Interviewer: What is the target, and where is the site?

Designer: It is a DUF86 domain-containing protein from Cyanophyceae, possibly just one domain of it. The site is mostly helical, with charged side chains around a small nonpolar patch. All structures and binding effects here are computed, and none is measured.

Interviewer: The target sequence is: MRQPEEENLVYLNDILQCIQDIATYTQAGEAEFMRSKLIRDAIMRNFEVMGEATKRLSSELRQQYPEIPWRRMAGFRDVLIHNYMRIDIATVWNAVQELPPIQLRLESIRQDLINSDS

The starting design, an 81-residue minibinder, is: PSERERLKRRLRRTIVESAAKIEVLYAALAIVKAAKKRFEEEGGKESPAAIAADEKAKEIQKSINEAYYDKSQAKDKLEEL

Predicted starting complex, target first:
Amino acid sequence: MRQPEEENLVYLNDILQCIQDIATYTQAGEAEFMRSKLIRDAIMRNFEVMGEATKRLSSELRQQYPEIPWRRMAGFRDVLIHNYMRIDIATVWNAVQELPPIQLRLESIRQDLINSDS
Amino acid sequence: PSERERLKRRLRRTIVESAAKIEVLYAALAIVKAAKKRFEEEGGKESPAAIAADEKAKEIQKSINEAYYDKSQAKDKLEEL
């Protein structure tokens, strides 16, 4: 069995990889996002993976860093899975725009975990 | 009723309440999006009224995400019992 800290690093790396992949898919900007179903599907898939990884983070870690909107991140996965016919493309784009400050904070949290002696 | 049965009833109540909250929130979101569209037609996407409606829509969507999480967590815990 992995230690809880080791598992958190795995899931945190998964989340950060999803954010990086979304950034890659959005390089062409909003107009291409609005035009390309392939790009939108790839982005939504990454949000789904990110939300699942968020659910797998320990409650202790999530409580230690309450400035991250963990519930909203995890809940967005459920929105995408259960209401795909209702999802507004603009809602997905807005979620993309929220990622940069989250990414910066998550990178800092990862460094805190790496630097921890215990 | 046992502790396990009391927990199951609480989880079922949470699922029902979260589902009702989601329906109310989507109804509110539809109203705000219609208002946003009207304000954009009247004053453009940069008008203060259109911007305020857009921000309200974003807040409602955040609440929807959280309600879905609460519902999903209750369902997962119920299945474990």

How do they meet?

Designer: Mainly through the binder's second helix, which runs across the target's Arg71, Arg72, Ala74, Phe76 and Val79. From the first helix, Lys33 forms a salt bridge with the target's loop residue Asp88.

Interviewer: Each mutant is compared with the parent sequence, the best binder so far. Take I64M with Y68L, both in the second helix. Ile64 grazes the target's Val79, while Tyr68 rests against its Asp78, Val79 and His82. Is the predicted effect on affinity positive, negative or null?

Designer: Strongly negative, and the mutant has no reliable binding pose. Leucine may not cover that partly polar surface as tyrosine does, though I64M could contribute.

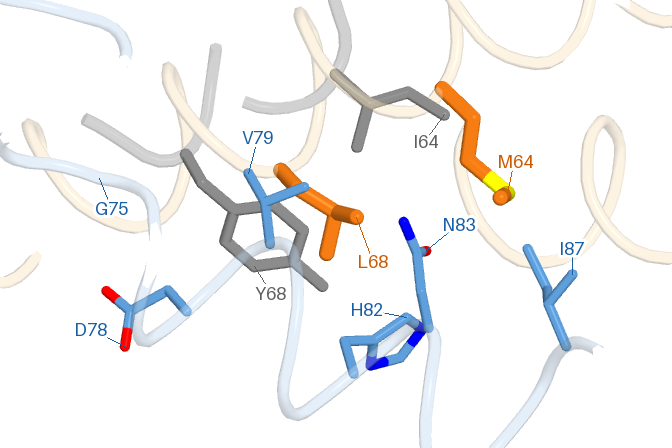
Y68L and I64M near the target's Asp78, Val79 and His82, with old side chains gray, new ones orange and target residues blue. Dashes in these pictures mark polar contacts in a single prediction; the text follows the consensus of the predictions, so the two can differ.

Interviewer: Now Y26M with Y69L. Tyr26, in the first helix, brushes the target's Val79 and Asn83. Tyr69, in the second, hydrogen-bonds to the target's Arg62 and lies on its Arg71 and Ala74. Does the pair help or hurt?

Designer: It is predicted to hurt badly, leaving no convincing pose. Branched leucine may fit poorly where a flat ring lay, but two changes cloud the cause.

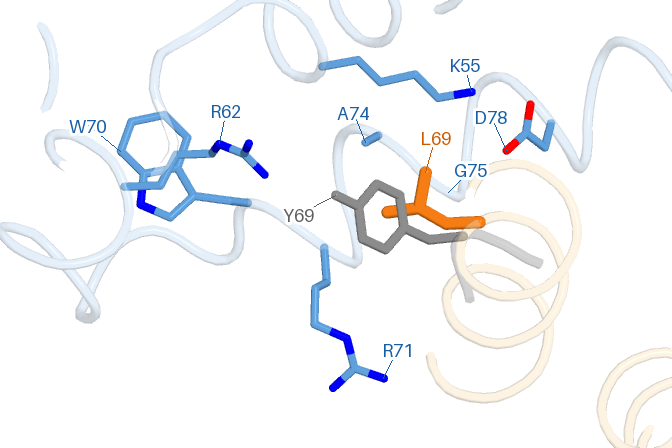
Y69L laid onto the earlier pose, near the target's Arg62, Arg71 and Ala74.

Interviewer: What is the expected outcome of N65M with Y69F? Asn65 sits against the target's Arg72 and Phe76, and Tyr69 has the contacts just described.

Designer: Likely much improved, so this becomes the parent sequence. Met65 adds the target's Gly75 to those contacts. Phe69 gives up the hydrogen bond but touches the target's Lys55, Arg71 and Ala74. Elsewhere, Gln61 gains a hydrogen bond to the target's Thr91, and Asp76 a salt bridge to its Lys55. Methionine plausibly suits the nonpolar patch better than an amide, though neither substitution can take sole credit.

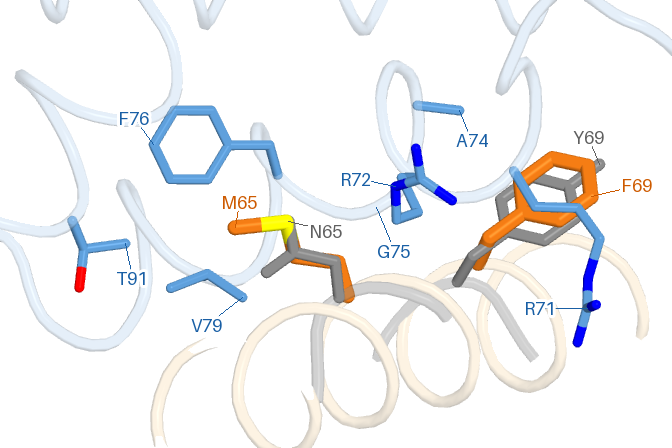
N65M and Y69F beside the target's Arg71, Arg72, Ala74, Gly75 and Phe76.

Interviewer: Y68F with F69A alters the ring on the target's Asp78, Val79 and His82, and the one on its Lys55, Arg71 and Ala74. Beneficial, detrimental or neutral?

Designer: Highly detrimental in the prediction, with no dependable pose. One position loses a hydroxyl and the other a whole ring, and this mutant cannot tell us which matters.

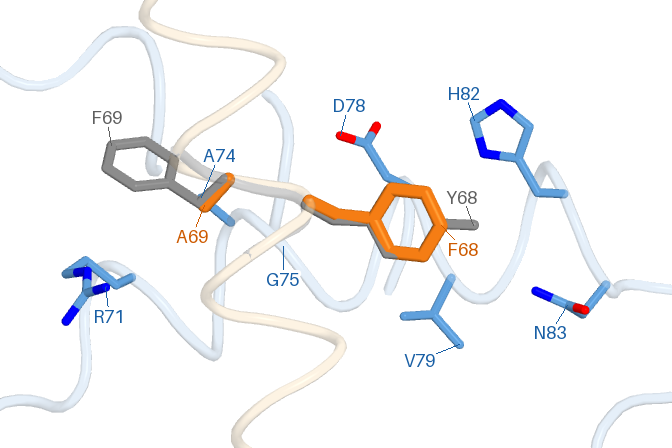
Y68F and F69A laid onto the earlier pose, near the target's Arg71, Ala74, Asp78 and His82.

Interviewer: Is Y68R with D76L a downgrade? It replaces that same tyrosine and the aspartate paired with the target's Lys55.

Designer: Yes, a large predicted downgrade, and the pose becomes uncertain. Arginine could in principle pair with the target's Asp78, but that may not repay the loss of a ring and a salt bridge.

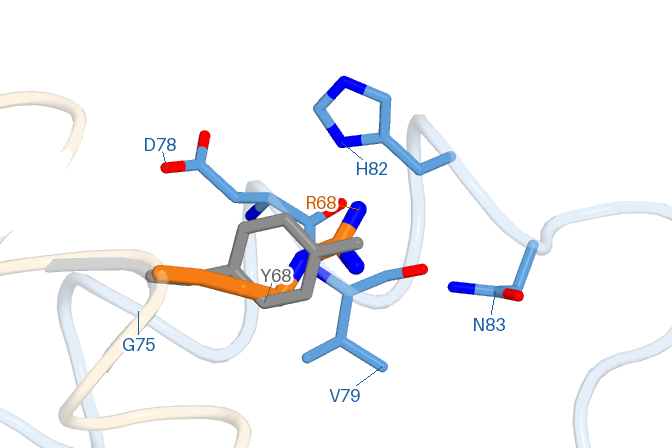
Y68R laid onto the earlier pose, near the target's Asp78, Val79 and His82.

Interviewer: What affinity change is expected for M65N with F69L? Met65 covers the target's Arg72, Gly75 and Phe76, and Phe69 its Lys55, Arg71 and Ala74.

Designer: A steep decrease, without a credible pose. This mutant is simply the starting design with leucine at 69, which suggests that leucine is itself a poor fit there.

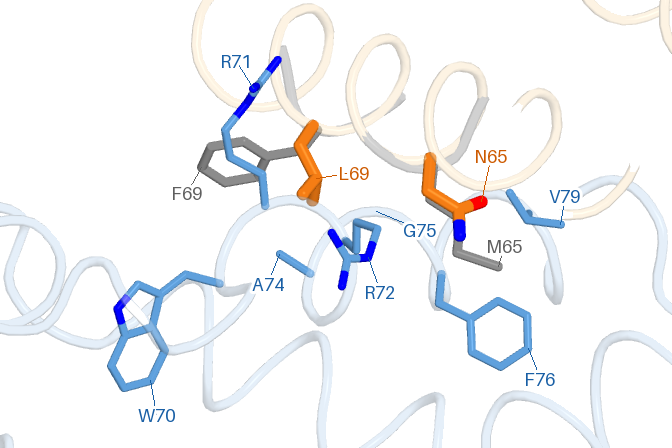
F69L and M65N laid onto the earlier pose, near the target's Arg71, Arg72, Ala74 and Phe76.

Interviewer: Y68I with F69K replaces the rings lying on the target's Val79 and Ala74. Is the modelled effect positive, negative or null?

Designer: Very negative, and no pose is trustworthy. Besides the loss of both rings, lysine brings positive charge near the target's Arg71, which is probably unfavorable.

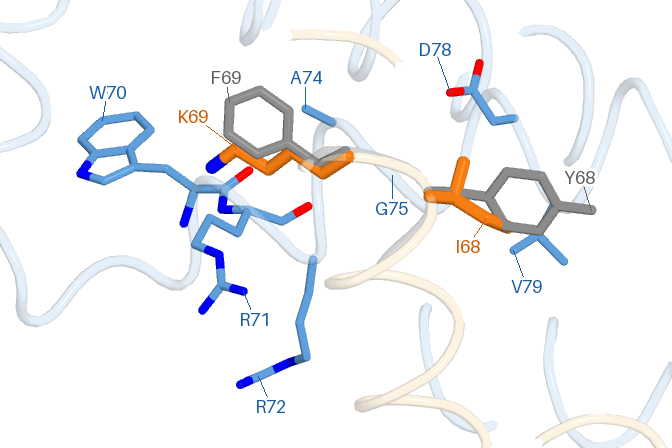
Y68I and F69K laid onto the earlier pose, near the target's Arg71, Ala74, Asp78 and Val79.

Interviewer: Does Y26K with K62R help or hurt? In this parent, Tyr26 hydrogen-bonds to the target's Asn83. Lys62 lies against the target's like-charged Arg72 and pairs with its Glu98.

Designer: It hurts predicted binding. The binder's new Arg62 keeps the lysine's contacts, whereas Lys26 hardly reaches the target's Asn83. The lost hydrogen bond is the more visible explanation, though it isn't isolated.

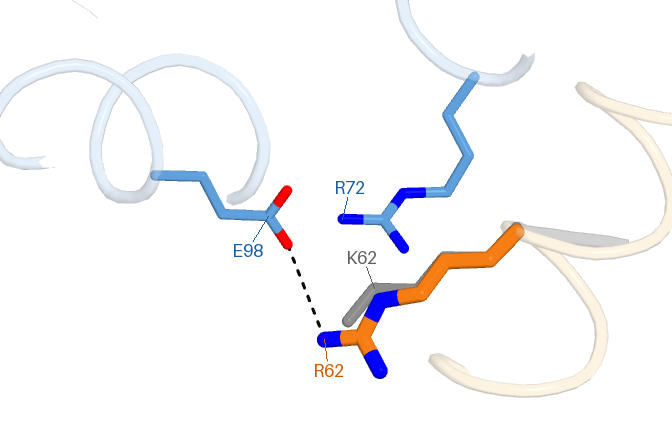
K62R beside the target's Arg72 and Glu98.

Interviewer: And the expected outcome of Y68S with F69Q, at the rings against the target's His82 and Arg71?

Designer: Likely severely impaired, with no settled pose. These smaller polar side chains presumably leave much of that surface uncovered.

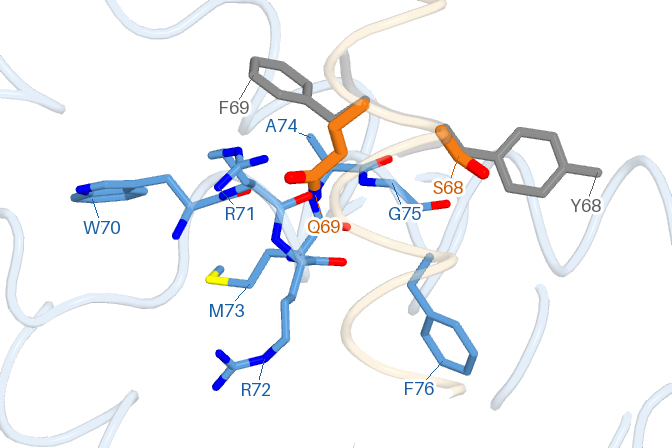
Y68S and F69Q laid onto the earlier pose, near the target's Arg71, Ala74 and Gly75.

Interviewer: Choose a label for Q61Y with M65K. Gln61 hydrogen-bonds to the target's Thr91, and Met65 lies on its Arg72, Gly75 and Phe76.

Designer: Strongly detrimental, as computed, and the binder cannot be placed reliably. Lysine would put a charge on a nonpolar patch beside an arginine, and tyrosine may be too bulky at 61.

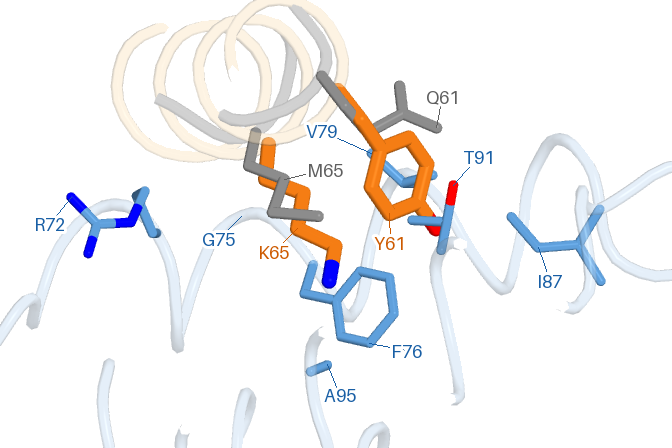
M65K and Q61Y laid onto the earlier pose, near the target's Arg72, Phe76 and Thr91.

Interviewer: Would E66K with Q73S be a downgrade? Glu66 lies against the target's Arg71 and Arg72, forming a salt bridge with the former. Gln73 just grazes the target's Arg62.

Designer: Yes, a major one in the prediction, with no firm pose. Reversing the charge beside two arginines probably turns attraction into repulsion.

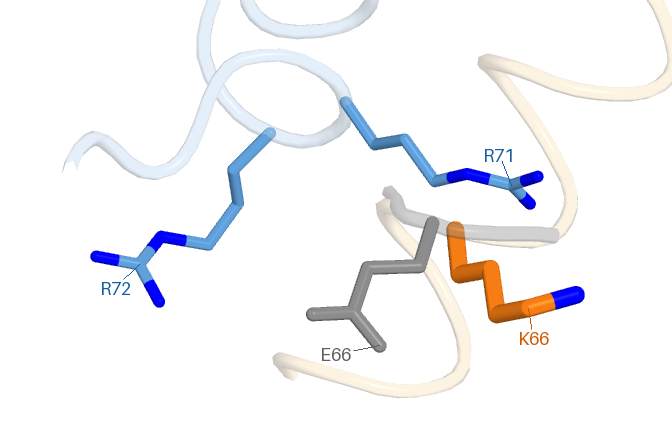
E66K beside the target's Arg71 and Arg72.

Interviewer: What affinity change is expected for I51K with Q73S? Ile51 has no steady target contact, and Gln73 has only that glancing one.

Designer: None to speak of, so the parent stays. Neither new residue holds a contact, and the binder's Ser72 switches its hydrogen bond from the target's Lys55 to Asp78. Since Q73S appears tolerated, E66K probably caused the previous loss.

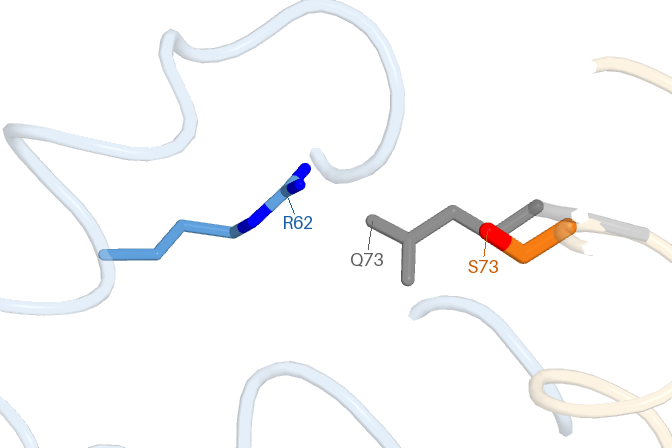
Q73S near the target's Arg62.

Interviewer: K33R with E66Y changes the salt-bridge partners of the target's Asp88 and Arg71. Is the predicted effect positive, negative or null?

Designer: Sharply negative, with the pose left in doubt. Arginine preserves the charge at 33, so I suspect the missing acid at 66.

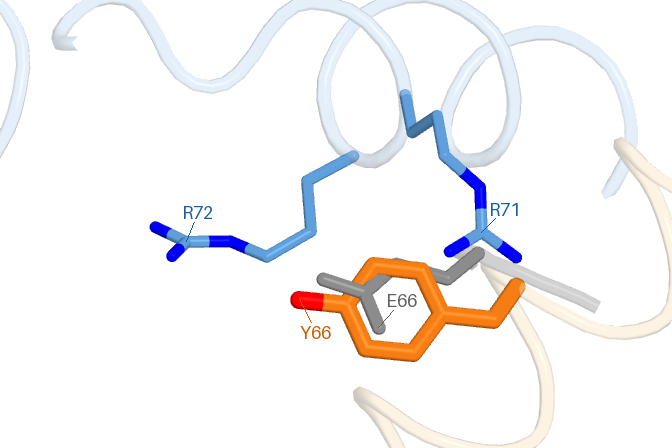
E66Y beside the target's Arg71 and Arg72.

Interviewer: Does Q61M with K77E help or hurt? Gln61 touches and hydrogen-bonds to the target's Thr91, while Lys77 makes no lasting contact.

Designer: It is predicted to help, and both substitutions enter the parent sequence. Met61 loses the hydrogen bond but spans the target's Val79 and Thr91, plausibly extending the nonpolar contact. Glu77 has no steady partner, although its charge might suit this arginine-rich site.

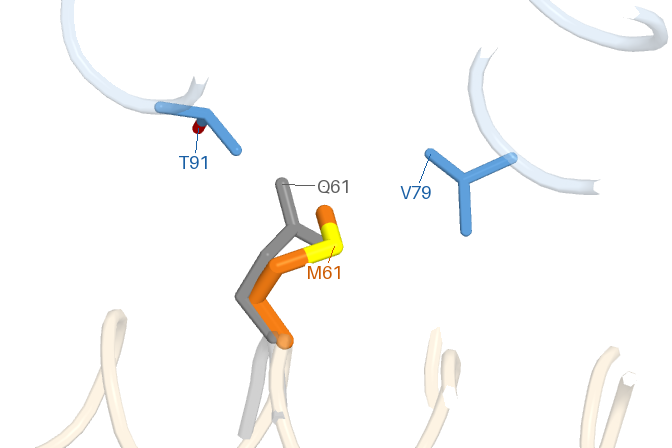
Q61M beside the target's Val79 and Thr91.

Interviewer: What outcome is expected from I64E with E66M? Ile64 skims the target's Val79, and Glu66 now pairs with both its Arg71 and Arg72.

Designer: Likely greatly impaired, with no reliable pose. Methionine cannot replace those salt bridges, and an acid beside the valine may add to the cost.

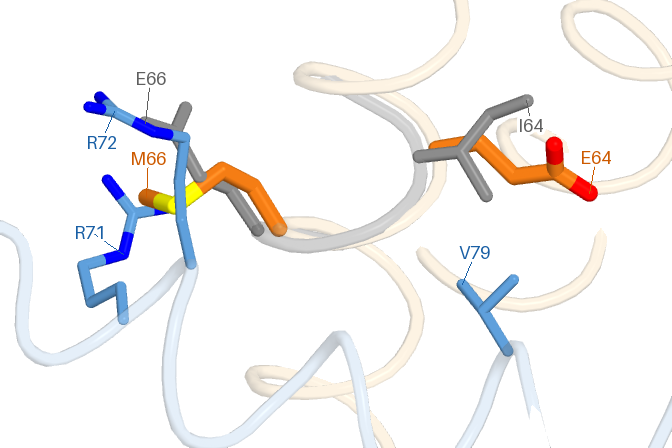
E66M and I64E laid onto the earlier pose, near the target's Arg71, Arg72 and Val79.

Interviewer: How would you label M61A with K62Y? Met61 lies on the target's Val79 and Thr91, and Lys62 on its Arg72.

Designer: Detrimental to predicted binding. Tyr62 keeps that contact and hydrogen-bonds to the target's Glu98, but Ala61 scarcely reaches Thr91. Despite some new packing elsewhere, the binder loses its hydrogen bond to the target's Asn83, its salt bridge to Arg72 and its contact with His82. Shortening residue 61 may loosen the fit, though the tyrosine could also shift it.

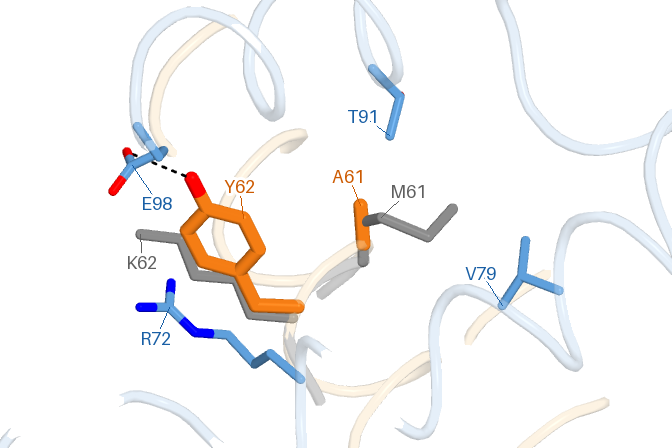
K62Y and M61A beside the target's Arg72, Val79, Thr91 and Glu98.

Interviewer: Is K62I with F69A a downgrade? Lys62 sits by the target's Arg72, and Phe69 now rests on its Arg71 and Ala74.

Designer: No, essentially a lateral move in the prediction, and the parent stays. Ile62 and Ala69 still touch the target's Arg72 and Arg71 respectively, while Glu66 loses its bridge to Arg72. Removing a repulsive charge might offset the lost contacts. So the ring at 69 is dispensable here, which casts suspicion on Y68F in the earlier pairing with F69A, although that parent differed.

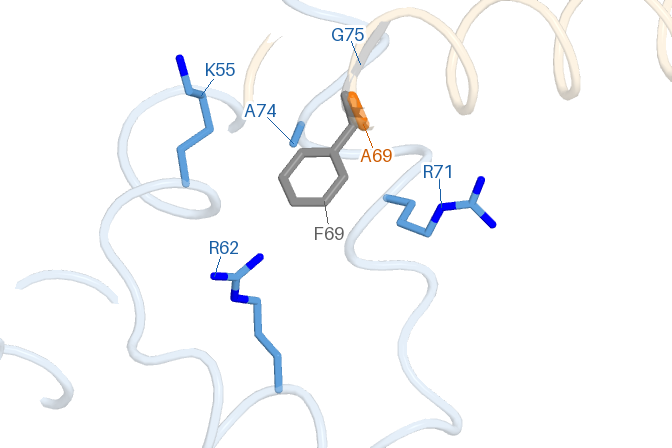
F69A near the target's Lys55, Arg71 and Ala74.

Interviewer: What affinity change is expected for F69M with D70E? Phe69 has those same contacts, and Asp70 pairs with the target's Arg71.

Designer: A large decrease, with no convincing pose. The contacts don't explain it, since alanine can be tolerated at 69 and glutamate keeps the charge at 70. Side-chain shape or length may matter.

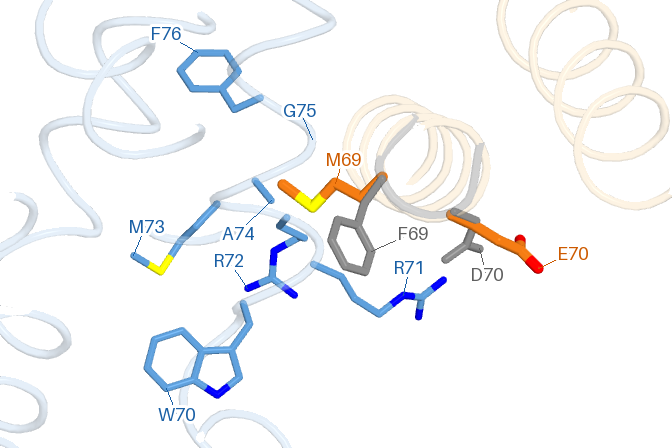
F69M and D70E laid onto the earlier pose, near the target's Arg71, Arg72 and Ala74.

Interviewer: Which design is best overall?

Designer: The one carrying Q61M, N65M, Y69F and K77E. It has a confidently modelled interface and is predicted to bind far better than the starting design.

Its sequence is: PSERERLKRRLRRTIVESAAKIEVLYAALAIVKAAKKRFEEEGGKESPAAIAADEKAKEIMKSIMEAYFDKSQAKDELEEL

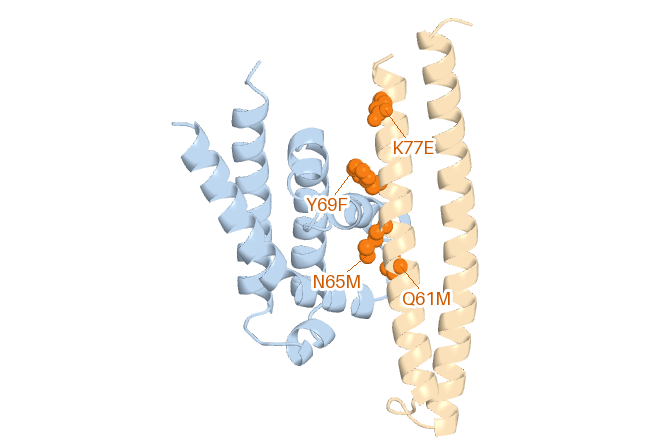
The final complex, with the target pale blue, the binder pale orange and side chains that differ from the start as orange spheres.

Interviewer: So what does this target want from a binder?

Designer: The predictions favor long, flexible nonpolar side chains at binder positions 61 and 65, covering the target's Val79, Thr91, Gly75 and Phe76. They favor Glu66 and Asp70 facing the target's Arg71 and Arg72, and Tyr68 across its Asp78, Val79 and His82. Every mutant replacing Glu66 or Tyr68 fares far worse, although each carries a second substitution. Phenylalanine suits position 69, with alanine tolerated alongside Ile62.

Around that core, the favored design keeps Tyr26 on the target's Asn83, Lys33 on its Asp88, and Ser72 and Asp76 on its Lys55. The predictions argue against leucine at 69 and against lysine at 65, 66 or 69, next to the target's arginines.